Interviewer: What chemical problem does this site pose?

Designer: A binder has to cover a mostly helical surface rich in aromatic and other nonpolar side chains, while accommodating the acids and amides among them. The target is an Immunity protein 30 domain-containing protein from an unclassified Emticicia, and the binder is a nanobody. Every structure and outcome here is predicted, and none is measured.

Interviewer: The target sequence is: MNPQLNKESIINARQLTNDQDYQVFEEIAQLSNQGTLTIEDFDTICHGFYDDSEDFDFLSEGLSECLNRIMEGYPIETYVEKLVDAIEIFNDHAIMSYGFILSQWFIDEEKRTILSGLINRKSEETKEIFRRVLNEQIAFYNNYDGLGYMAGSANKLLQGIK

The starting nanobody is: QVQLVETGGGLVQAGGSLRLSCATSGFISIFSIPGWYRQAPGKERELVASILGNGSAYYADSVKGRFTISRDNAKNTISLEMNSLKPDDTAVYYCNIVDRYRKEPYNWGQGTQVTVSS

Computed backbone of the complex, before any changes:
Amino acid sequence: MNPQLNKESIINARQLTNDQDYQVFEEIAQLSNQGTLTIEDFDTICHGFYDDSEDFDFLSEGLSECLNRIMEGYPIETYVEKLVDAIEIFNDHAIMSYGFILSQWFIDEEKRTILSGLINRKSEETKEIFRRVLNEQIAFYNNYDGLGYMAGSANKLLQGIK
Amino acid sequence: QVQLVETGGGLVQAGGSLRLSCATSGFISIFSIPGWYRQAPGKERELVASILGNGSAYYADSVKGRFTISRDNAKNTISLEMNSLKPDDTAVYYCNIVDRYRKEPYNWGQGTQVTVSS
């Protein structure tokens, strides 16, 4: 793990209520841009997601870019596996964030098949977290004209969880 | 307030091409779902294409293989390349963005007219 990362600092700052909080995530972005974050830092970065953050867009984009940079050069299957394994870190303060990240993968049939296979190896407790995530995604996309294809893709993954 | 300005429409013969552009004053995040929509006279507005933060694109069946959506984060623009245009593509074209945590939807712009003559 990168020694400049601190899980407790990330958790304490993710609400983004003051300038010091922003500085925590700006420093993470600098580490990411320097190429110093590795796959061993993936789970620590995931602790930064927070659905009730005062500045969700800033937080979510920055952290998602960090995860993408960490996983650059790995097979997609490795990224999907890391994401599936990380759901416990998001539960239950970042379930919407997790769903939005997952949606980048479940709209594609090939990636949806990989997701389904990995999810079905998890405990029943973990599968229920995935079902909750997907039901919330379906409900979200049904509120927008033209986004029925997103809800349909989420439902296909949901129906694939045994 | 995010402003959405569509350009690039016009009159073109069947088989022709056009490129639409959408300039936005707002921030397009990886969780945003920018899209192109169209509305022909007497019809409901329909999604034509959308693009996710990872580059994955959706196309309505009627335009697959002919239209290409793209985004340019540096220019804060969303584009629609339209090839092999047909008279049935005649419509006012609108861009819009679904921001997954925004409390209020973006207002629709005036759109840009595309007319495809036979």
């Amino acid at each position: 793990m990168n020694p400049q990362l601190n899980k407790e600092s990330i958790i304490n700052a993710r609400q983004l209520t003051n300038d010091q909080d922003y500085q925590v995530f700006e420093e993470i972005a600098q580490l990411s841009n320097q190429g110093t974050l590795t796959i061993e830092d993936f789970d620590t970065i995931c602790h930064g997601f927070y659905d009730d953050s005062e500045d969700f867009d800033f937080l979510s984009e920055g952290l998602s870019e960090c995860l993408n940079r960490i996983m650059e050069g790995y097979p997609i299957e490795t990224y999907v596996e890391k994401l599936v394994d990380a759901i416990e870190i998001f539960n239950d303060h970042a379930i919407m964030s997790y769903g939005f990240i997952l949606s980048q993968w479940f709209i594609d049939e090939e990636k949806r098949t990989i997701l389904s296979g990995l999810i079905n190896r998890k405990s029943e407790e973990t599968k229920e977290i995935f079902r909750r995530v997907l039901n919330e995604q379906i409900a979200f996309y049904n509120n927008y004209d033209g986004l029925g294809y997103m809800a349909g893709s989420a439902n296909k993954l949901l129906q694939g969880i045994k | 307030q995010v402003q959405l300005v569509e350009t690039g429409g016009g009159l073109v013969q069947a088989g022709g091409s056009l490129r639409l552009s959408c300039a936005t004053s707002g921030f397009i995040s990886i969780f945003s779902i920018p899209g192109w929509y169209r509305q022909a006279p007497g019809k409901e507005r329909e999604l034509v294409a959308s693009i996710l933060g990872n580059g994955s694109a959706y196309y309505a069946d009627s335009v697959k293989g002919r239209f290409t959506i793209s985004r340019d984060n540096a220019k804060n623009t969303i584009s629609l390349e339209m090839n092999s245009l047909k008279p049935d593509d005649t419509a006012v074209y609108y861009c819009n963005i679904v921001d997954r945590y925004r409390k209020e939807p973006y207002n629709w712009g005036q759109g840009t007219q595309v007319t495809v003559s036979s």

Numbering runs sequentially along each chain, with no antibody scheme. Each mutant is made from the best design so far, the template, and compared with it. What does F27L in CDR1 do?

Designer: It ranks about the same. The binder's Phe27 rests against the target's Glu61, whereas leucine finds no lasting partner, which suggests that this contact is worth little. The template keeps phenylalanine.

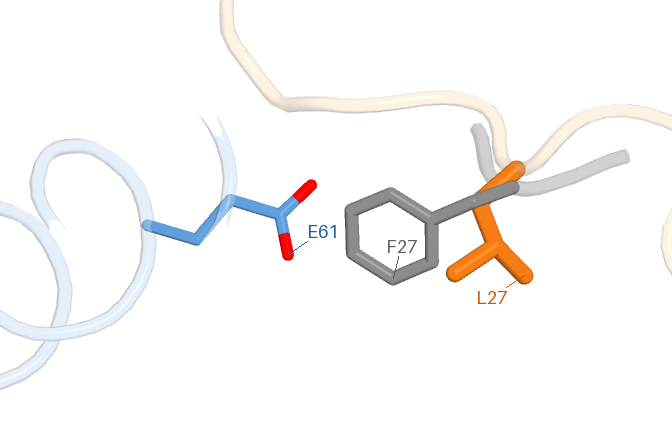
F27L is shown beside the target's Glu61, with the old side chain gray, the new one orange and the target blue. In every panel, a dashed line is a polar contact in that particular model; the text follows the consensus of the predictions, so the two can differ.

Interviewer: And Y58W, in CDR2?

Designer: Predicted binding is essentially unchanged, so tyrosine stays. Either ring lies against the target's Tyr149, and the larger indole reaches no additional partner.

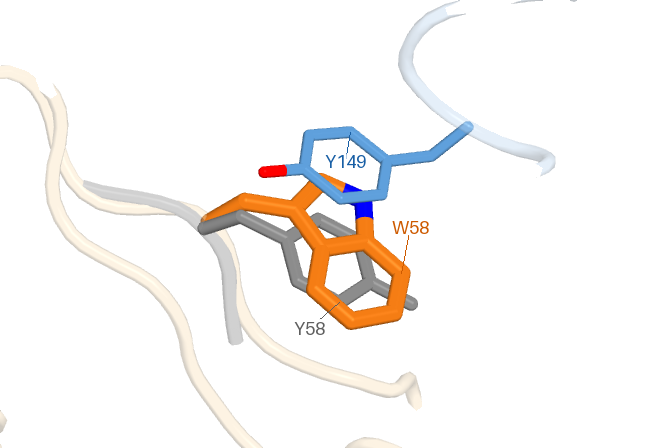
Y58W is shown with the target's Tyr149.

Interviewer: What about F31Y in CDR1, together with L52N, N54G and Y58N in CDR2?

Designer: That mutant ranks far worse and is dropped. In the template, the binder's Phe31 sits among the target's Phe56, Ser60, Phe100 and Ile101, and its Leu52 meets the target's Gln104, Ile107 and Met150. Binder Asn54 hydrogen-bonds to that same glutamine, and binder Tyr58 covers the target's Tyr149. The mutant cannot be placed reliably on the target. Disturbing so much packing and hydrogen bonding is a plausible cause, but no single change can be blamed.

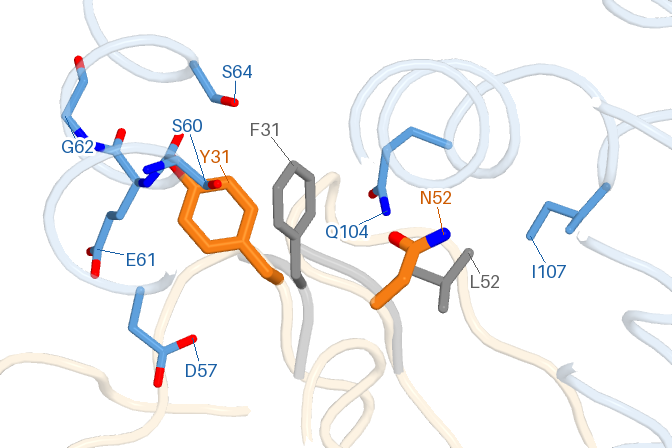
F31Y and L52N are laid onto the earlier design's pose, near target residues including Ser60, Ser64, Gln104 and Ile107.

Interviewer: How does F31M fare alone?

Designer: It is computed to be about neutral. Of the target residues around the original ring, methionine keeps only Phe100. A flexible nonpolar chain can apparently stand in here, but it offers no gain, and the binder retains Phe31.

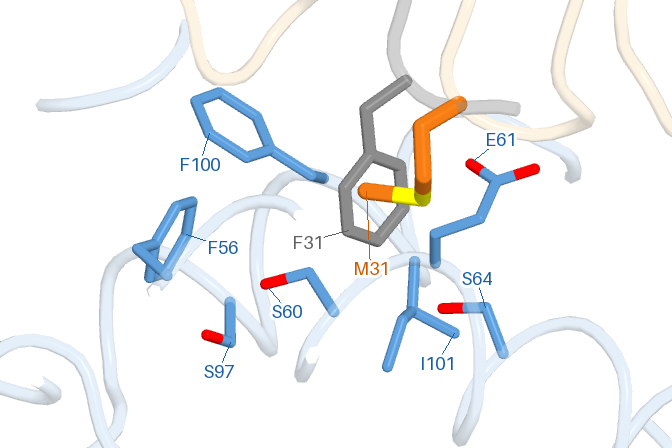
F31M is shown among target residues including Phe56, Ser60, Phe100 and Ile101.

Interviewer: What happens with R102L in CDR3?

Designer: It is expected neither to help nor to hurt. The binder's Arg102 only grazes the target's Tyr144, and leucine makes no persistent contact, so little seems to be at stake. Arginine remains.

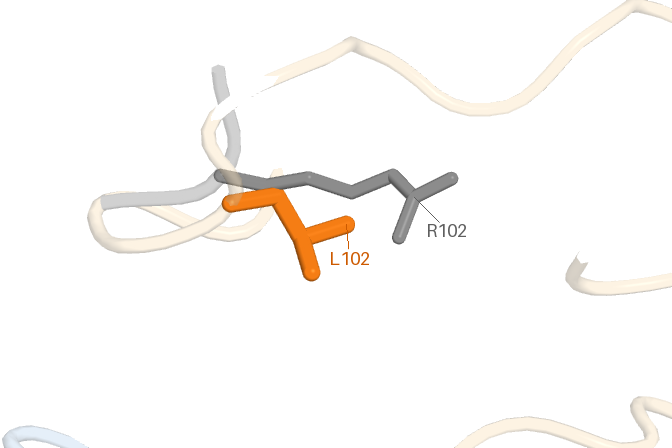
R102L is shown with no target residue near enough to draw.

Interviewer: And I30S, in CDR1?

Designer: It ranks level with the template, which stays as it is. Isoleucine leans on the target's Ser64, while serine instead hydrogen-bonds to the target's Glu61 through both backbone and side chain. The new polar bonds may roughly repay the lost packing.

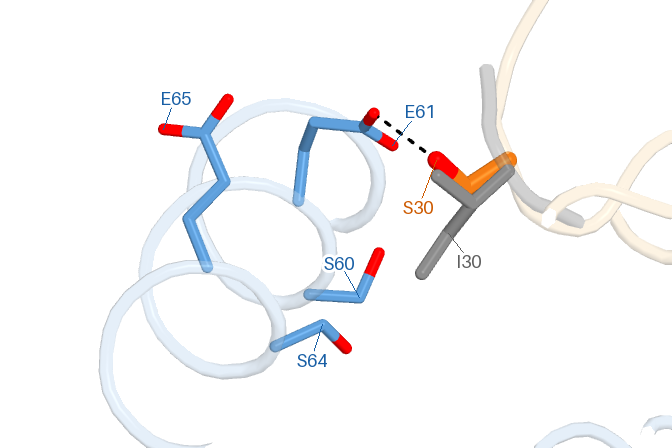
I30S is shown with the target's Ser60, Glu61, Ser64 and Glu65.

Interviewer: What does S56D do in CDR2?

Designer: This mutant is predicted to bind more tightly. Serine only brushes the target's Gln104 and Ile107. Aspartate settles against that isoleucine and forms a salt bridge with the target's Lys111, so closer packing and a complementary charge probably explain the gain. The mutant becomes the template.

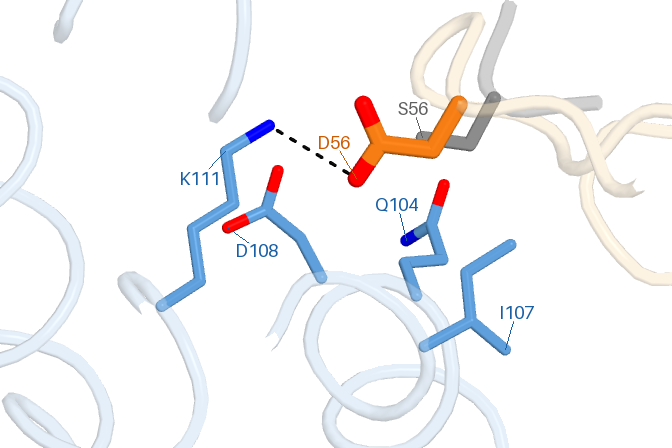
S56D is shown with the target's Gln104, Ile107, Asp108 and Lys111.

Interviewer: How about I30Y?

Designer: It is predicted to boost binding. Where isoleucine touches the target's Ser64, tyrosine lies against the target's Asn68 and Gln104 and makes backbone hydrogen bonds to its Glu61 and Gln104. The neighboring binder residue, Phe31, picks up the contact with target Ser64. The long ring seems to supply packing together with polar bonds, where serine only trades one for the other. The template now carries I30Y and S56D.

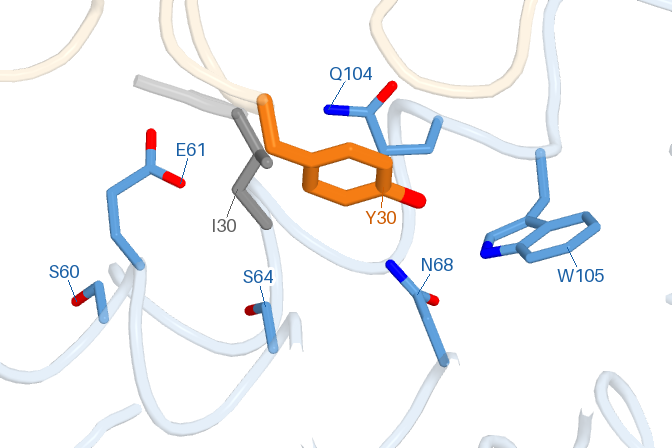
I30Y is shown among target residues including Glu61, Ser64, Asn68 and Gln104.

Interviewer: What comes of P105A in CDR3?

Designer: Predicted binding stays about the same. Proline has no stable partner, while alanine touches the target's Tyr144. The binder's Lys103 also gains packing with target Phe140 and a backbone hydrogen bond to target Tyr144. At the target's Glu61, binder Phe27 gains a contact and binder Ser29 loses a hydrogen bond. The added contacts bring no clear benefit, and the change is not kept.

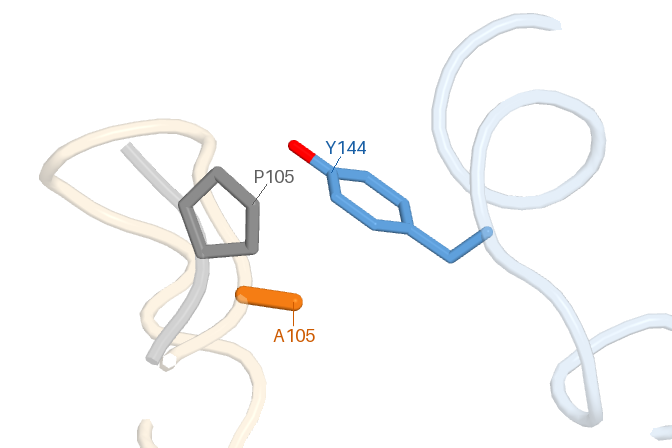
P105A is shown beside the target's Tyr144.

Interviewer: And I33E, in CDR1?

Designer: It is computed to be strongly unfavorable. The binder's Ile33 nestles against the target's Tyr141 and Leu147, and with glutamate no dependable bound arrangement emerges. The likely problem is the cost of stripping water from a charge on a nonpolar patch. Isoleucine stays.

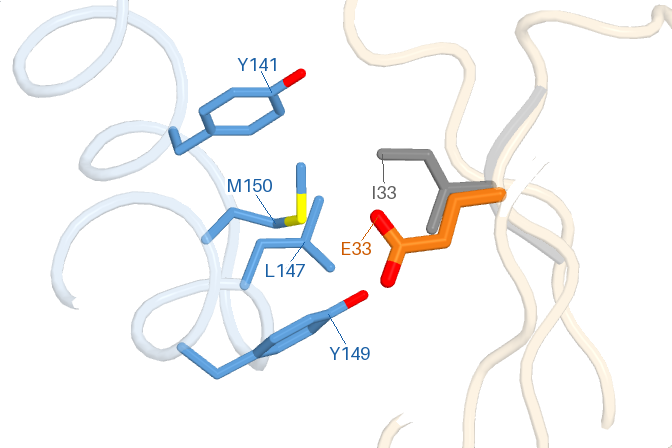
I33E is laid onto the earlier design's pose, with the target's Tyr141, Leu147, Tyr149 and Met150.

Interviewer: What about Y30M, F31Y, Y58S and V98I, spread over all three loops?

Designer: Together they are predicted to diminish binding greatly, and none is kept. They replace the binder's Tyr30 and Phe31, which cover the target from Ser60 across to Gln104, along with the ring against target Tyr149 and the CDR3 valine against target Tyr144 and Leu147. The modelled complex is too uncertain to show new contacts. F31Y now appears in two poor combinations, and burying its hydroxyl could be costly, but neither mutant isolates it.

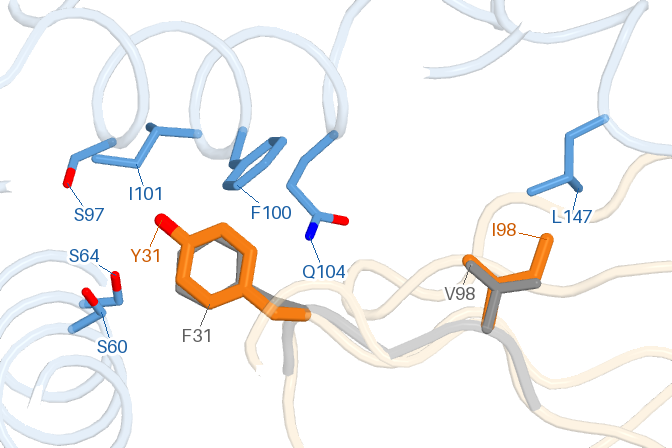
F31Y and V98I are laid onto the earlier design's pose, near target residues including Phe100, Ile101 and Leu147.

Interviewer: How does L52M in CDR2 compare?

Designer: It is predicted to bind more weakly. Methionine touches the same target residues as leucine, Gln104, Ile107 and Met150, but the binder's Tyr30 loses its backbone hydrogen bond to that glutamine. Branched leucine may hold this region in a better shape than a flexible chain does, and it remains in the template.

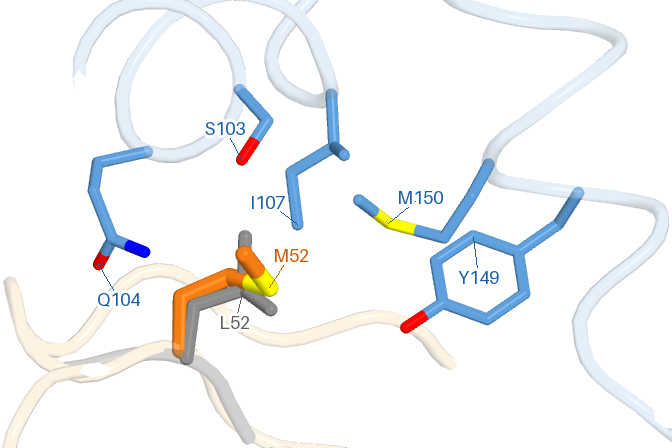
L52M is shown among target residues including Gln104, Ile107 and Met150.

Interviewer: And S29F, Y30W and I33T in CDR1, with D56R in CDR2?

Designer: The set is expected to hurt badly, so the template stands. In the template, binder Ser29 and Tyr30 hydrogen-bond to target Glu61, binder Ile33 covers target Tyr141 and Leu147, and binder Asp56 pairs with target Lys111. The mutant has no trustworthy placement. Crowding by larger rings, a polar threonine on a greasy patch and arginine facing lysine could each contribute, but their effects cannot be separated.

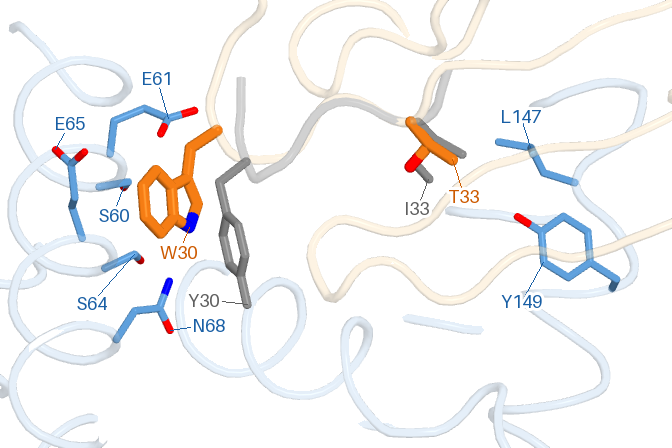
Y30W and I33T are laid onto the earlier design's pose, near target residues including Glu61, Asn68 and Leu147.

Interviewer: What does A57N do in CDR2?

Designer: It ranks far worse. The binder's Ala57 only skims the target's Ile107, yet with asparagine the nanobody cannot be positioned with any certainty. The contacts do not explain this, though an effect on loop shape is possible. Alanine is retained.

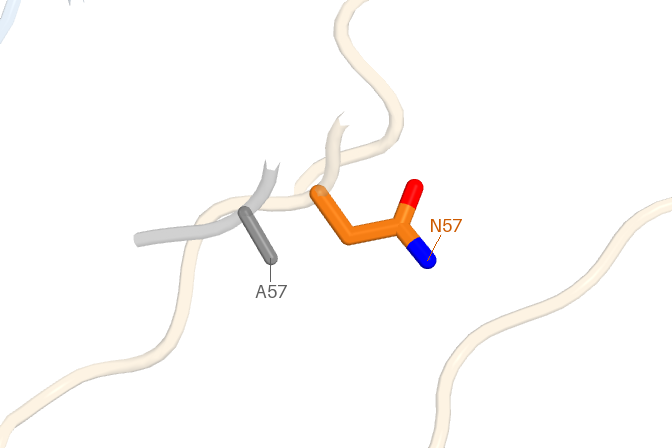
A57N is shown with no target residue close enough to draw.

Interviewer: And D56L?

Designer: That mutant is predicted to bind much more weakly, and aspartate stays. Leucine still meets the target's Ile107 but cannot pair with its Lys111. CDR1 shifts too: binder Ser29 and Tyr30 lose hydrogen bonds to target Glu61 and Gln104, respectively, and binder Phe31 exchanges target Ser64 for target Phe56. The lost salt bridge may matter, as may placing a bulky nonpolar group beside charged residues.

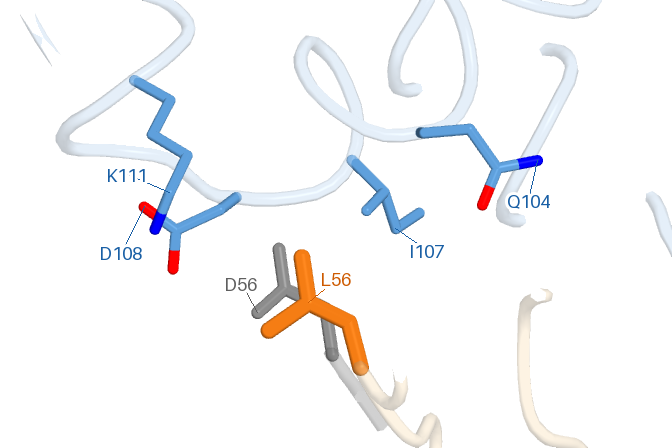
D56L is shown with the target's Gln104, Ile107, Asp108 and Lys111.

Interviewer: What is the effect of F31N?

Designer: It is computed to be unfavorable. The template's ring presses against the target's Ser60, Ser64, Phe100 and Ile101, whereas asparagine makes only glancing contacts with polar residues. Binder Tyr30 also loses its backbone bond to target Gln104, and binder Ile33 loses touch with target Tyr141. Since methionine is tolerated in the starting design, nonpolar bulk seems more important here than aromaticity. Phenylalanine stays.

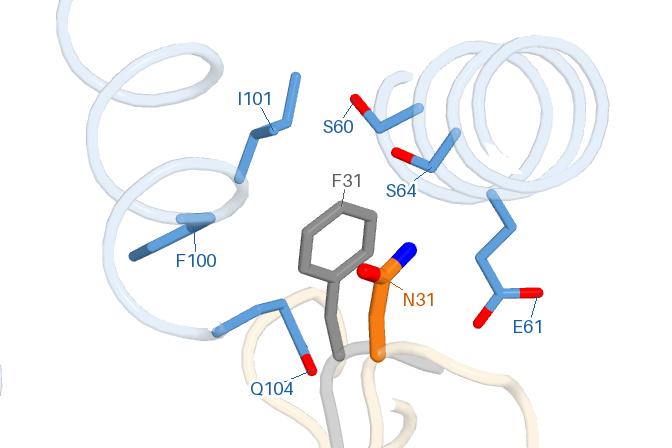
F31N is shown among target residues including Ser60, Ser64, Phe100 and Ile101.

Interviewer: How about R100V in CDR3?

Designer: It ranks about the same. The binder's Arg100 lies along the target's Phe100, Phe140 and Tyr141 and hydrogen-bonds to the target's Ser103 and Tyr141. Valine keeps only the phenylalanine contacts. Binder Ser29 and Tyr30 lose hydrogen bonds as well, while binder Phe31 and Ile33 gain packing with target Gln104 and Met150, respectively. That packing may offset the polar losses. The template keeps arginine.

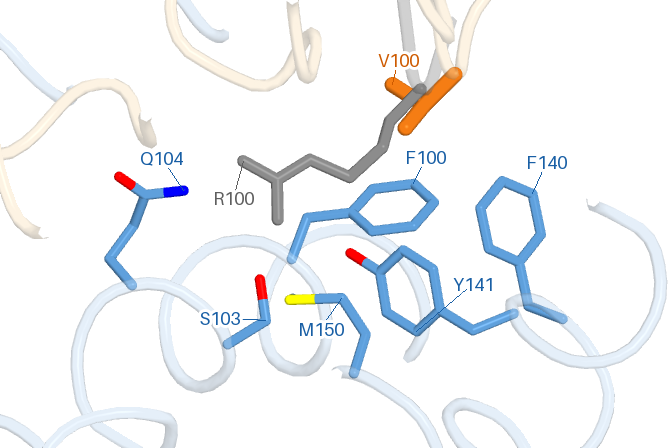
R100V is shown among target residues including Phe100, Ser103, Phe140 and Tyr141.

Interviewer: What about D56A in CDR2, with Y101K, E104R and P105A in CDR3?

Designer: This combination is predicted to bind more tightly and becomes the template. Binder Ala56 keeps the contact with target Ile107 but gives up the salt bridge. Binder Tyr101 lies against the target's Phe56, Asp57, Ser60 and Phe100; the lysine replacing it runs along the target's Phe56 and Met96 and hydrogen-bonds to the backbone of target Asp51. Binder positions 104 and 105, previously without steady partners, both engage target Tyr144, arginine through a backbone hydrogen bond and alanine by packing.

In CDR1, binder Ser29 trades its bond to target Glu61 for packing with target Asp57. Binder Tyr30 loses its backbone bonds but gains packing with target Glu61 and a hydrogen bond to target Asn68. Added positive charge may suit the site's acids, though no change can be credited individually, and P105A alone is neutral. The salt bridge is evidently dispensable in this setting.

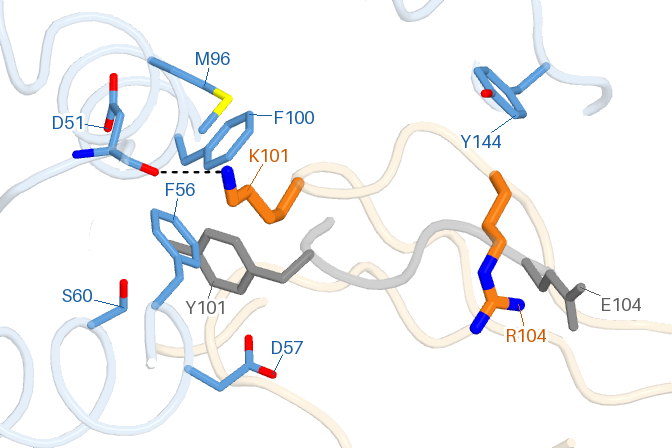
Y101K and E104R are shown with target residues including Asp51, Phe56, Met96 and Tyr144.

Interviewer: Which design is best overall?

Designer: That last mutant, which ranks far better than the start and has a confidently predicted interface. It differs from the starting nanobody by I30Y, S56A, Y101K, E104R and P105A.

Its sequence is: QVQLVETGGGLVQAGGSLRLSCATSGFISYFSIPGWYRQAPGKERELVASILGNGAAYYADSVKGRFTISRDNAKNTISLEMNSLKPDDTAVYYCNIVDRKRKRAYNWGQGTQVTVSS

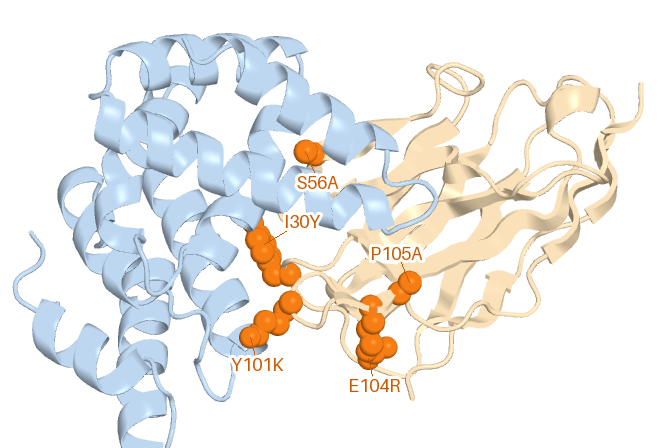
The whole final complex is shown with the target pale blue, the binder pale orange and the side chains that differ from the start as orange spheres.

Interviewer: So what does this target want from a binder?

Designer: The predictions favor a nonpolar core: a large hydrophobic side chain at binder position 31 against target Phe100 and Ile101, isoleucine at 33 against target Leu147, and leucine at 52 against target Gln104 and Ile107. Beside that core, they favor tyrosine at binder position 30, which both packs and hydrogen-bonds. Either tyrosine or tryptophan at binder position 58 can cover target Tyr149.

At binder position 56 they favor a short side chain, either aspartate or, alongside the CDR3 changes, alanine. In that combination they favor a more positive CDR3 that reaches target Asp51 and Tyr144. Binder positions 27, 100 and 102 each tolerate the one replacement tried.

The changes to avoid in the binder, according to the predictions, are a small polar residue at 31, an acid at 33, methionine at 52, leucine at 56, asparagine at 57, and replacing several core contacts of CDR1 and CDR2 at once.